Biochemist: Which surface of the target, tRNA 2-thiouridine synthesizing protein B from Thalassotalea, does this nanobody cover? Both chains are numbered sequentially, without an antibody numbering scheme.

Target: MTTLHLIRDSVLINNTITLALTNLAPDDVIVLLDDGCYNVNQDFIKEIQIKVPYTQCFAIEPHMRARSLPTTNLNLISYSDLLDLLFNHNNVITWQ

Starting nanobody: EVQLVESGGGLVQAGGSLRLSCVASGISLSGDILAWYRQPPGNERDWVATILDDSTQYADSVKGRFTVSRDNAKNTLYLQMNSLEPEDTATYYCWDLLNNIWGQGTLVTVSS

Here is the predicted structure of the unmutated complex.
């Protein structure tokens, strides 16, 4: 069973993304959204990519652009793409 | 206390229309992932529609007949149901996916 992990908070606010990492299985998918997008500034993406291929790590493009965050080394997805991920995953966990 | 409250259900003849409302209190629906589900009598809940910002998805059985929308100023999710069929008879629930909160449901009965 693959899990879709939604990360809504920055590691600067709380440790929920760190907890998500300990629960991250190799076939799981991560999506950064809301203030979770700020995690790209903490070298956090490198830590995720040790556990899963970077092709399974995403961020919501409108949320990244609203925060003026860099888009390199990160797979950006639209709202429509996120709805497709939600539709195709039976187990979804929101970390906040 | 956080609540979702559905309303607008009732009895309608086949071919008719209804608009369901889901009002949130204690949380903001802005930026959230919101869905409608329905539970026909004696059956499991079936997905109907999902909305995130301006993006929507619909079950094949309701495409072209149902429209999901929201009014962030009123903190309300809507489901416009047109061309209703007896198979649409169910209790309709709204769901806030990010907060994992369900409403208590509103009954829609479509008579032939």
């Amino acid at each position: 069973m693959t899990t879709l992990h939604l990360i809504r908070d920055s590691v600067l606010i709380n440790n929920t993304i760190t907890l998500a990492l300990t629960n991250l299985a190799p076939d799981d998918v991560i999506v950064l959204l809301d203030d979770g997008c700020y995690n790209v500034n903490q070298d956090f993406i490198k830590e995720i990519q040790i556990k899963v291929p970077y092709t399974q790590c995403f961020a919501i493009e409108p949320h990244m652009r609203a925060r003026s965050l860099p888009t390199t080394n990160l797979n950006l997805i639209s709202y429509s793409d996120l709805l497709d991920l939600l539709f195709n995953h039976n187990n979804v966990i929101t970390w906040q | 206390e956080v609540q979702l409250v559905e309303s607008g259900g009732g009895l309608v003849q086949a071919g008719g229309s209804l608009r369901l409302s889901c009002v949130a209190s204690g949380i903001s629906l802005s930026g959230d992932i919101l869905a409608w589900y329905r539970q026909p009598p004696g059956n499991e809940r079936d997905w109907v529609a999902t909305i995130l910002d301006d993006s929507t998805q619909y079950a094949d059985s309701v495409k072209g007949r149902f429209t999901v929308s929201r009014d962030n100023a009123k903190n309300t999710l809507y489901l416009q149901m047109n061309s209703l069929e007896p198979e649409d008879t169910a209790t309709y629930y709204c769901w806030d996916l990010l907060n994992n909160i369900w409403g208590q449901g509103t009954l829609v009965t479509v008579s032939s």

Structural biologist: Mostly a helical face running from Tyr79 to Phe87. The nanobody's CDR2 lies along it, Ile33 and Leu97 meet target Leu86, and framework Trp47 meets target Phe87. Nearby, CDR3 reaches target Arg8. All structures and binding effects here are a model's predictions, not measurements.

Biochemist: What does Ser55 to Gly do in CDR2?

Structural biologist: It ranks far lower, and the model cannot place the nanobody reliably. Ser55 rests against target Tyr79 and Ser80. Glycine removes that side chain and probably loosens the loop.

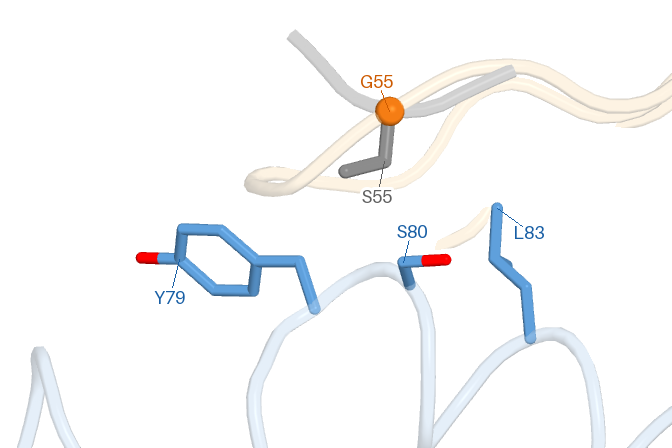
Ser55 to Gly, overlaid on the earlier pose near target Tyr79 and Ser80, with the old side chain gray, the new orange and target residues blue. Here and below, any dashes link polar atoms that lie close in one sampled model; only those that persist from model to model count as bonds in the text.

Biochemist: And Leu97 to Arg with Leu98 to Ile, in CDR3?

Structural biologist: A large predicted loss, with no dependable pose. The leucines meet target Leu86 and Arg8, respectively. A charge beside Leu86 could be costly, as could altered branching at 98, but this mutant cannot separate them.

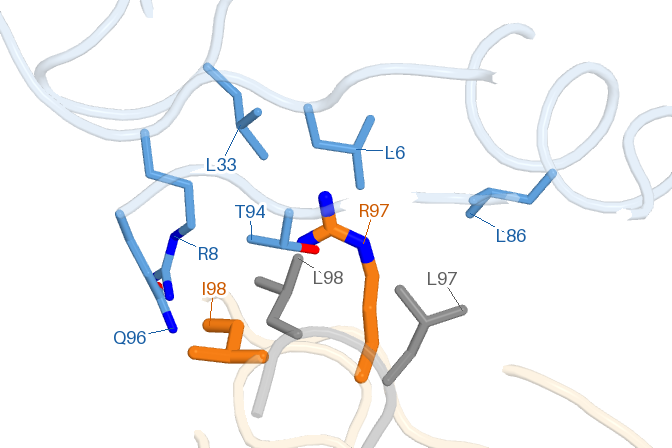
Leu97 to Arg and Leu98 to Ile, overlaid on the earlier pose near target Arg8 and Leu86.

Biochemist: What about Ile33 to Leu in CDR1?

Structural biologist: It underperforms badly in silico. Ile33 touches target Leu86, whereas the mutant has no trustworthy docking. Both side chains are hydrophobic and equal in size, so shape presumably matters here.

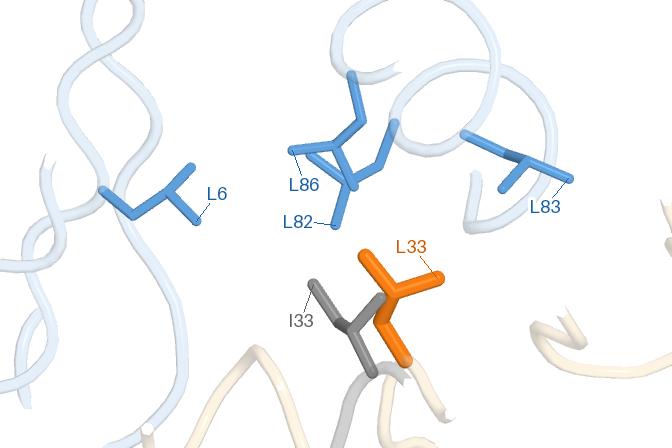
Ile33 to Leu near target Leu82, Leu83 and Leu86.

Biochemist: Gln57 to Leu, back in CDR2?

Structural biologist: The predicted effect is strongly negative, and the pose becomes uncertain. Gln57 lies against target Leu83 and hydrogen-bonds to Asp84. Leucine cannot make that bond, which may explain the loss.

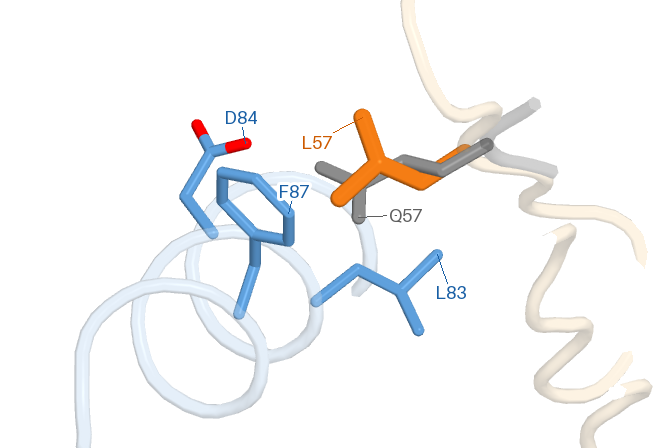
Gln57 to Leu near target Leu83, Asp84 and Phe87.

Biochemist: And Gln57 to Arg?

Structural biologist: That ranks far higher and becomes the working design. Arginine keeps the contact with target Leu83, adds Phe87, forms a salt bridge with Asp84, and hydrogen-bonds to Ser80's side chain and backbone. Its long stem and charged tip seem to suit this hydrophobic patch with a polar rim. Nanobody Thr50 also gains contact with Phe87.

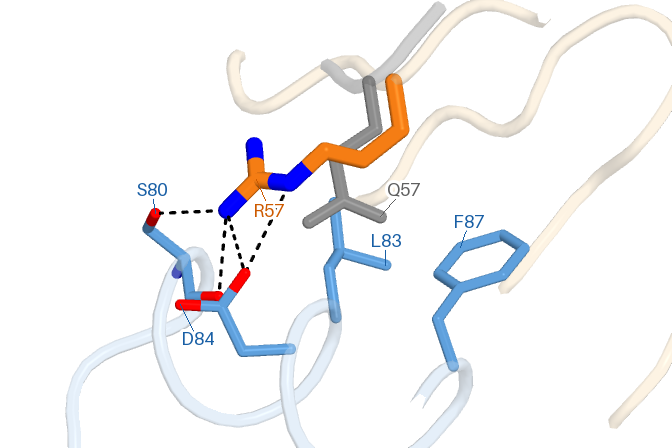
Gln57 to Arg near target Ser80, Leu83, Asp84 and Phe87.

Biochemist: How does Leu29 to Ile with Ser55 to Val compare?

Structural biologist: It ranks about level, so neither mutation is kept. Position 29, in CDR1, has no consistent target contact either way. Val55 touches target Ser80 and Leu83 instead of Tyr79 and Ser80, apparently an even trade.

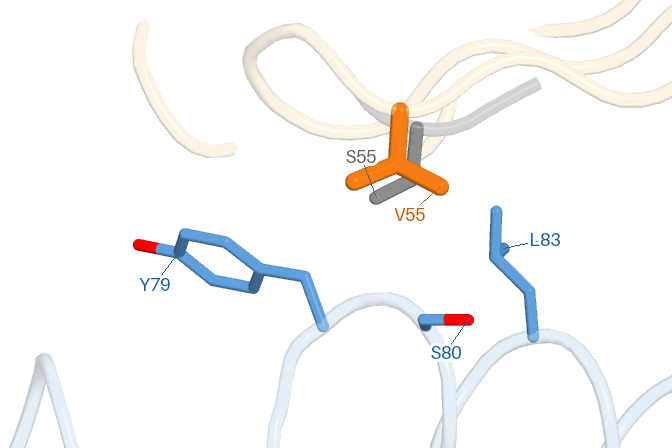
Ser55 to Val near target Tyr79, Ser80 and Leu83.

Biochemist: What happens with Arg57 to Trp?

Structural biologist: It is expected to hurt greatly, and no convincing complex emerges. Tryptophan cannot form the salt bridge to target Asp84, and its rigid ring is unlikely to reproduce the hydrogen bonds to Ser80.

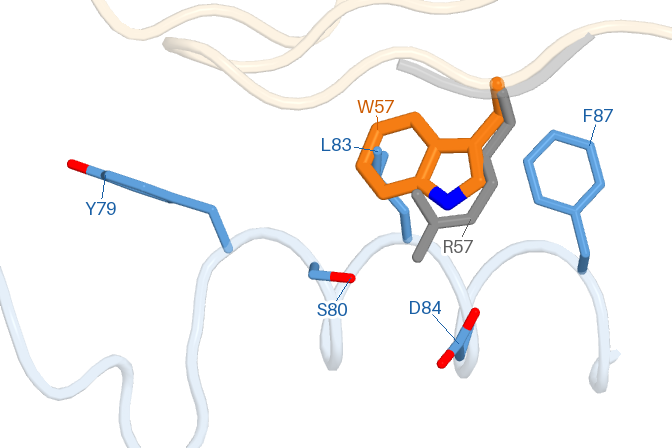
Arg57 to Trp, overlaid on the earlier pose near target Ser80, Leu83 and Asp84.

Biochemist: Thr50 to Glu, in CDR2?

Structural biologist: Much lower in the ranking, with the placement unresolved. Thr50 sits against target Phe87, and a larger, charged side chain probably fits poorly on that hydrophobic surface.

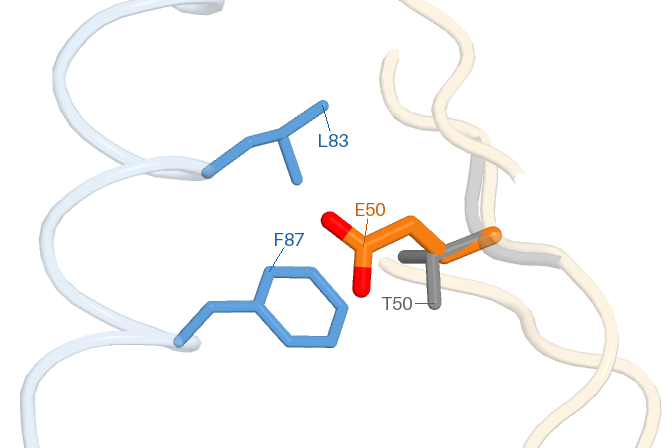
Thr50 to Glu, overlaid on the earlier pose near target Leu83 and Phe87.

Biochemist: And Thr56 to Met with Leu97 to Trp?

Structural biologist: The pair brings a heavy predicted loss and no reliable pose. Thr56, in CDR2, only grazes target Leu83, while Leu97 contacts Leu86. Tryptophan may be too bulky there, though methionine could share the blame.

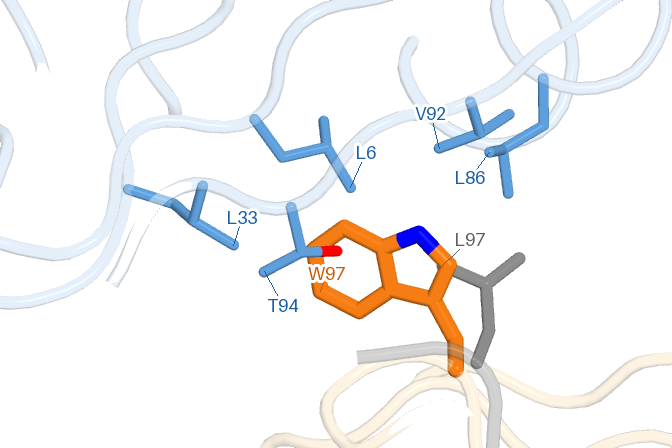
Leu97 to Trp, overlaid on the earlier pose near target Leu86, Val92 and Thr94.

Biochemist: What about Ser55 to Val with Leu98 to Phe?

Structural biologist: This mutant outperforms the working design in silico and replaces it. In the working design, Leu98 touches target Arg8 and Leu33, with a backbone hydrogen bond to Gln96. Phenylalanine keeps those and reaches Leu6 and Thr94 on the target's strands. Val55 adds Leu83 to serine's contacts, and nanobody Asp32 gains a salt bridge with Arg8. Val55's earlier neutral pairing points toward the ring, but neither mutation is isolated.

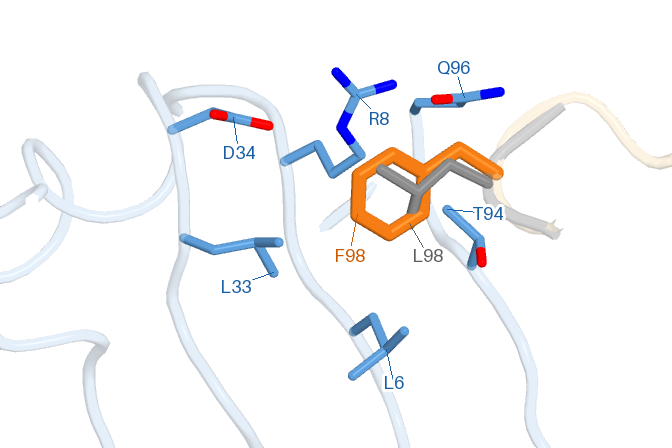
Leu98 to Phe near target Leu6, Arg8, Leu33, Thr94 and Gln96.

Biochemist: Asp53 to Glu, in CDR2?

Structural biologist: A predicted gain, and it is carried forward. Both residues lean on target Tyr79, so the contacts don't explain the difference.

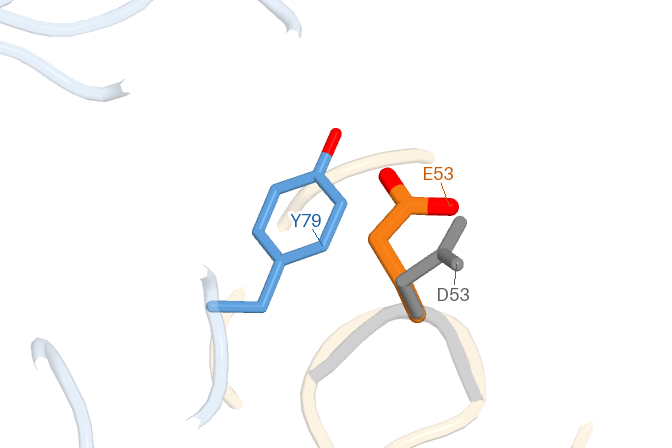
Asp53 to Glu beside target Tyr79.

Biochemist: What does Phe98 to Ile do?

Structural biologist: It ranks much lower. Isoleucine retains target Arg8 but loses the side-chain contacts with Leu6, Leu33 and Thr94, and its backbone hydrogen bond shifts from Gln96 to Thr94. Nanobody Thr50 also loses target Phe87. A shorter side chain, branched near the backbone, apparently cannot fill the ring's space.

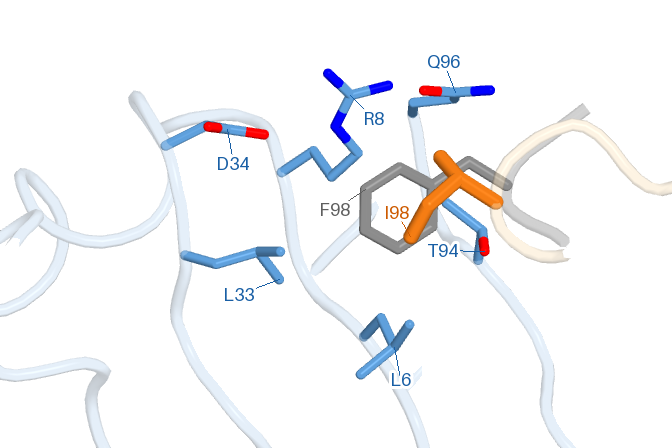
Phe98 to Ile near target Leu6, Arg8, Leu33, Thr94 and Gln96.

Biochemist: And Asp32 to Leu, in CDR1?

Structural biologist: The predicted effect is positive, so Leu32 joins the working design. Aspartate's salt bridge with target Arg8 disappears, and leucine merely brushes that residue. The contacts don't account for the gain, though a salt bridge does not always repay the cost of stripping water from its charges.

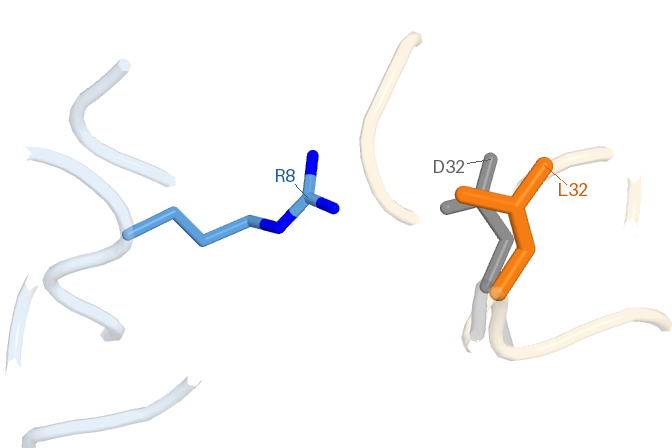
Asp32 to Leu beside target Arg8.

Biochemist: How does Thr50 to Trp fare?

Structural biologist: It underperforms in silico. Tryptophan touches target Leu83 and Leu86 in place of Phe87, and nanobody Arg57 loses Phe87 too. The bulky ring probably disturbs an arrangement that threonine's small size allows.

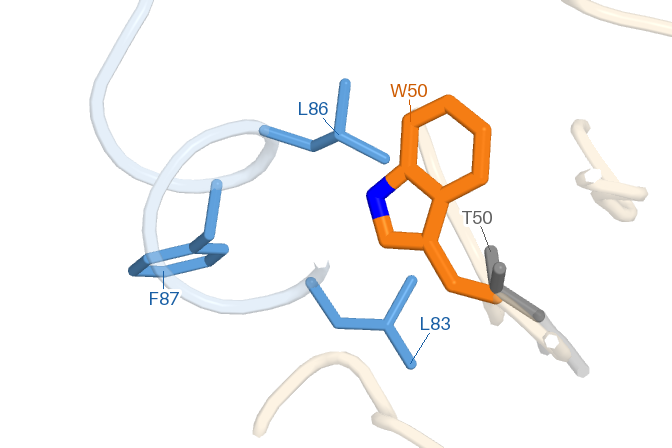
Thr50 to Trp near target Leu83, Leu86 and Phe87.

Biochemist: Arg57 to Ser together with Phe98 to Ile?

Structural biologist: That is expected to hurt severely. Ser57 makes no lasting target contact, giving up arginine's whole network. Ile98 again keeps only Arg8 and a backbone hydrogen bond to Thr94, and nanobody Thr50 loses target Phe87. Ile98 alone already gives a large predicted loss, so serine's share is unclear.

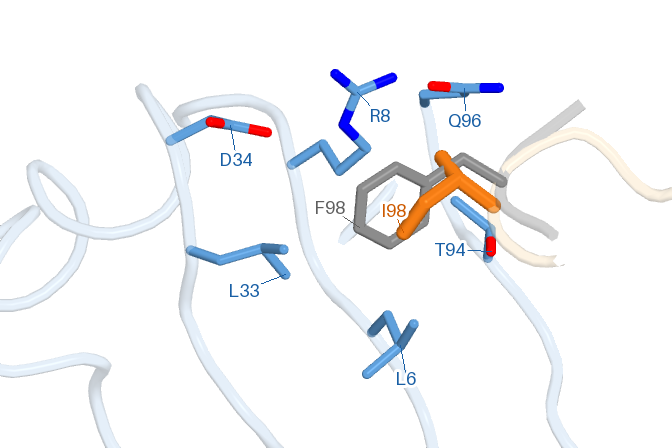
Phe98 to Ile near target Leu6, Arg8, Leu33 and Thr94.

Biochemist: And Leu97 to Tyr?

Structural biologist: It ranks lower. Tyrosine keeps target Leu86 and adds Val92, but nanobody Thr50 loses target Phe87. The larger residue may nudge the nanobody out of position, consistent with the losses in the mutants carrying Arg97 or Trp97.

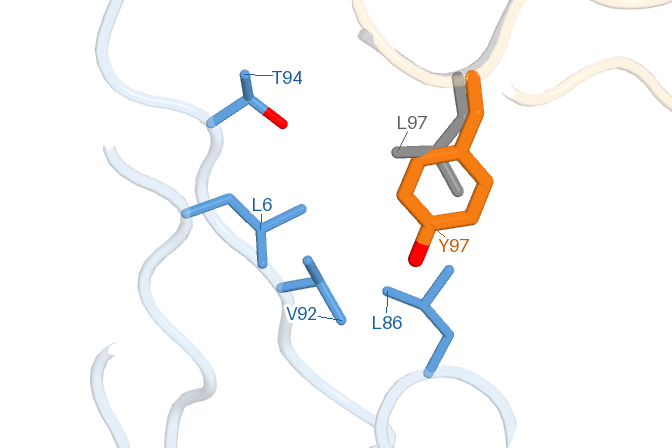
Leu97 to Tyr near target Leu86 and Val92.

Biochemist: Which design comes out on top?

Structural biologist: The one combining Asp32 to Leu, Asp53 to Glu, Ser55 to Val, Gln57 to Arg and Leu98 to Phe. It ranks far above the start, with a confidently predicted interface.

Final nanobody: EVQLVESGGGLVQAGGSLRLSCVASGISLSGLILAWYRQPPGNERDWVATILEDVTRYADSVKGRFTVSRDNAKNTLYLQMNSLEPEDTATYYCWDLFNNIWGQGTLVTVSS

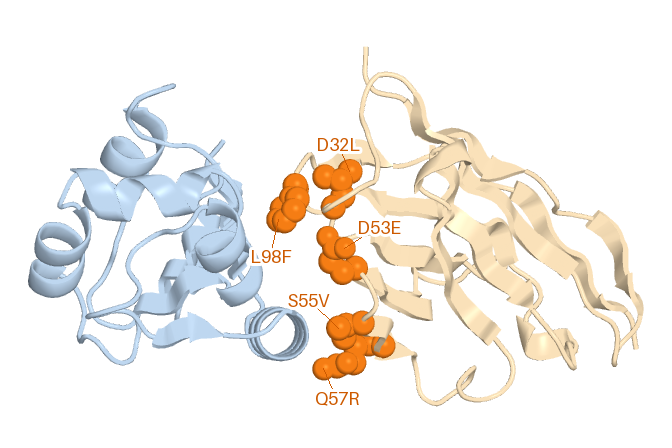
The whole final complex, with the target pale blue, the nanobody pale orange and side chains that differ from the start as orange spheres.

Biochemist: So what does this target want from a binder?

Structural biologist: The predictions favor close-fitting coverage of the helix, with a second hold on the strands. Arginine at nanobody position 57 spans target Leu83 and Phe87 while bonding to Ser80 and Asp84. Phenylalanine at 98 covers target Leu6, Arg8, Leu33 and Thr94, and both its backbone and neighboring Asn99 hydrogen-bond to target Gln96.

Target Leu86 is best met by Ile33 and Leu97, and Phe87 by a small Thr50 alongside Trp47. Leu52, never varied, covers target Tyr79, Leu82 and Leu83. Serine or valine suits position 55, while glutamate at 53 and leucine at 32 are preferred for unclear reasons.

The predictions argue against glycine at 55, leucine or tryptophan at 57, glutamate at 50, bulky rings at 50 or 97, and even conservative-looking choices such as leucine at 33 or isoleucine at 98.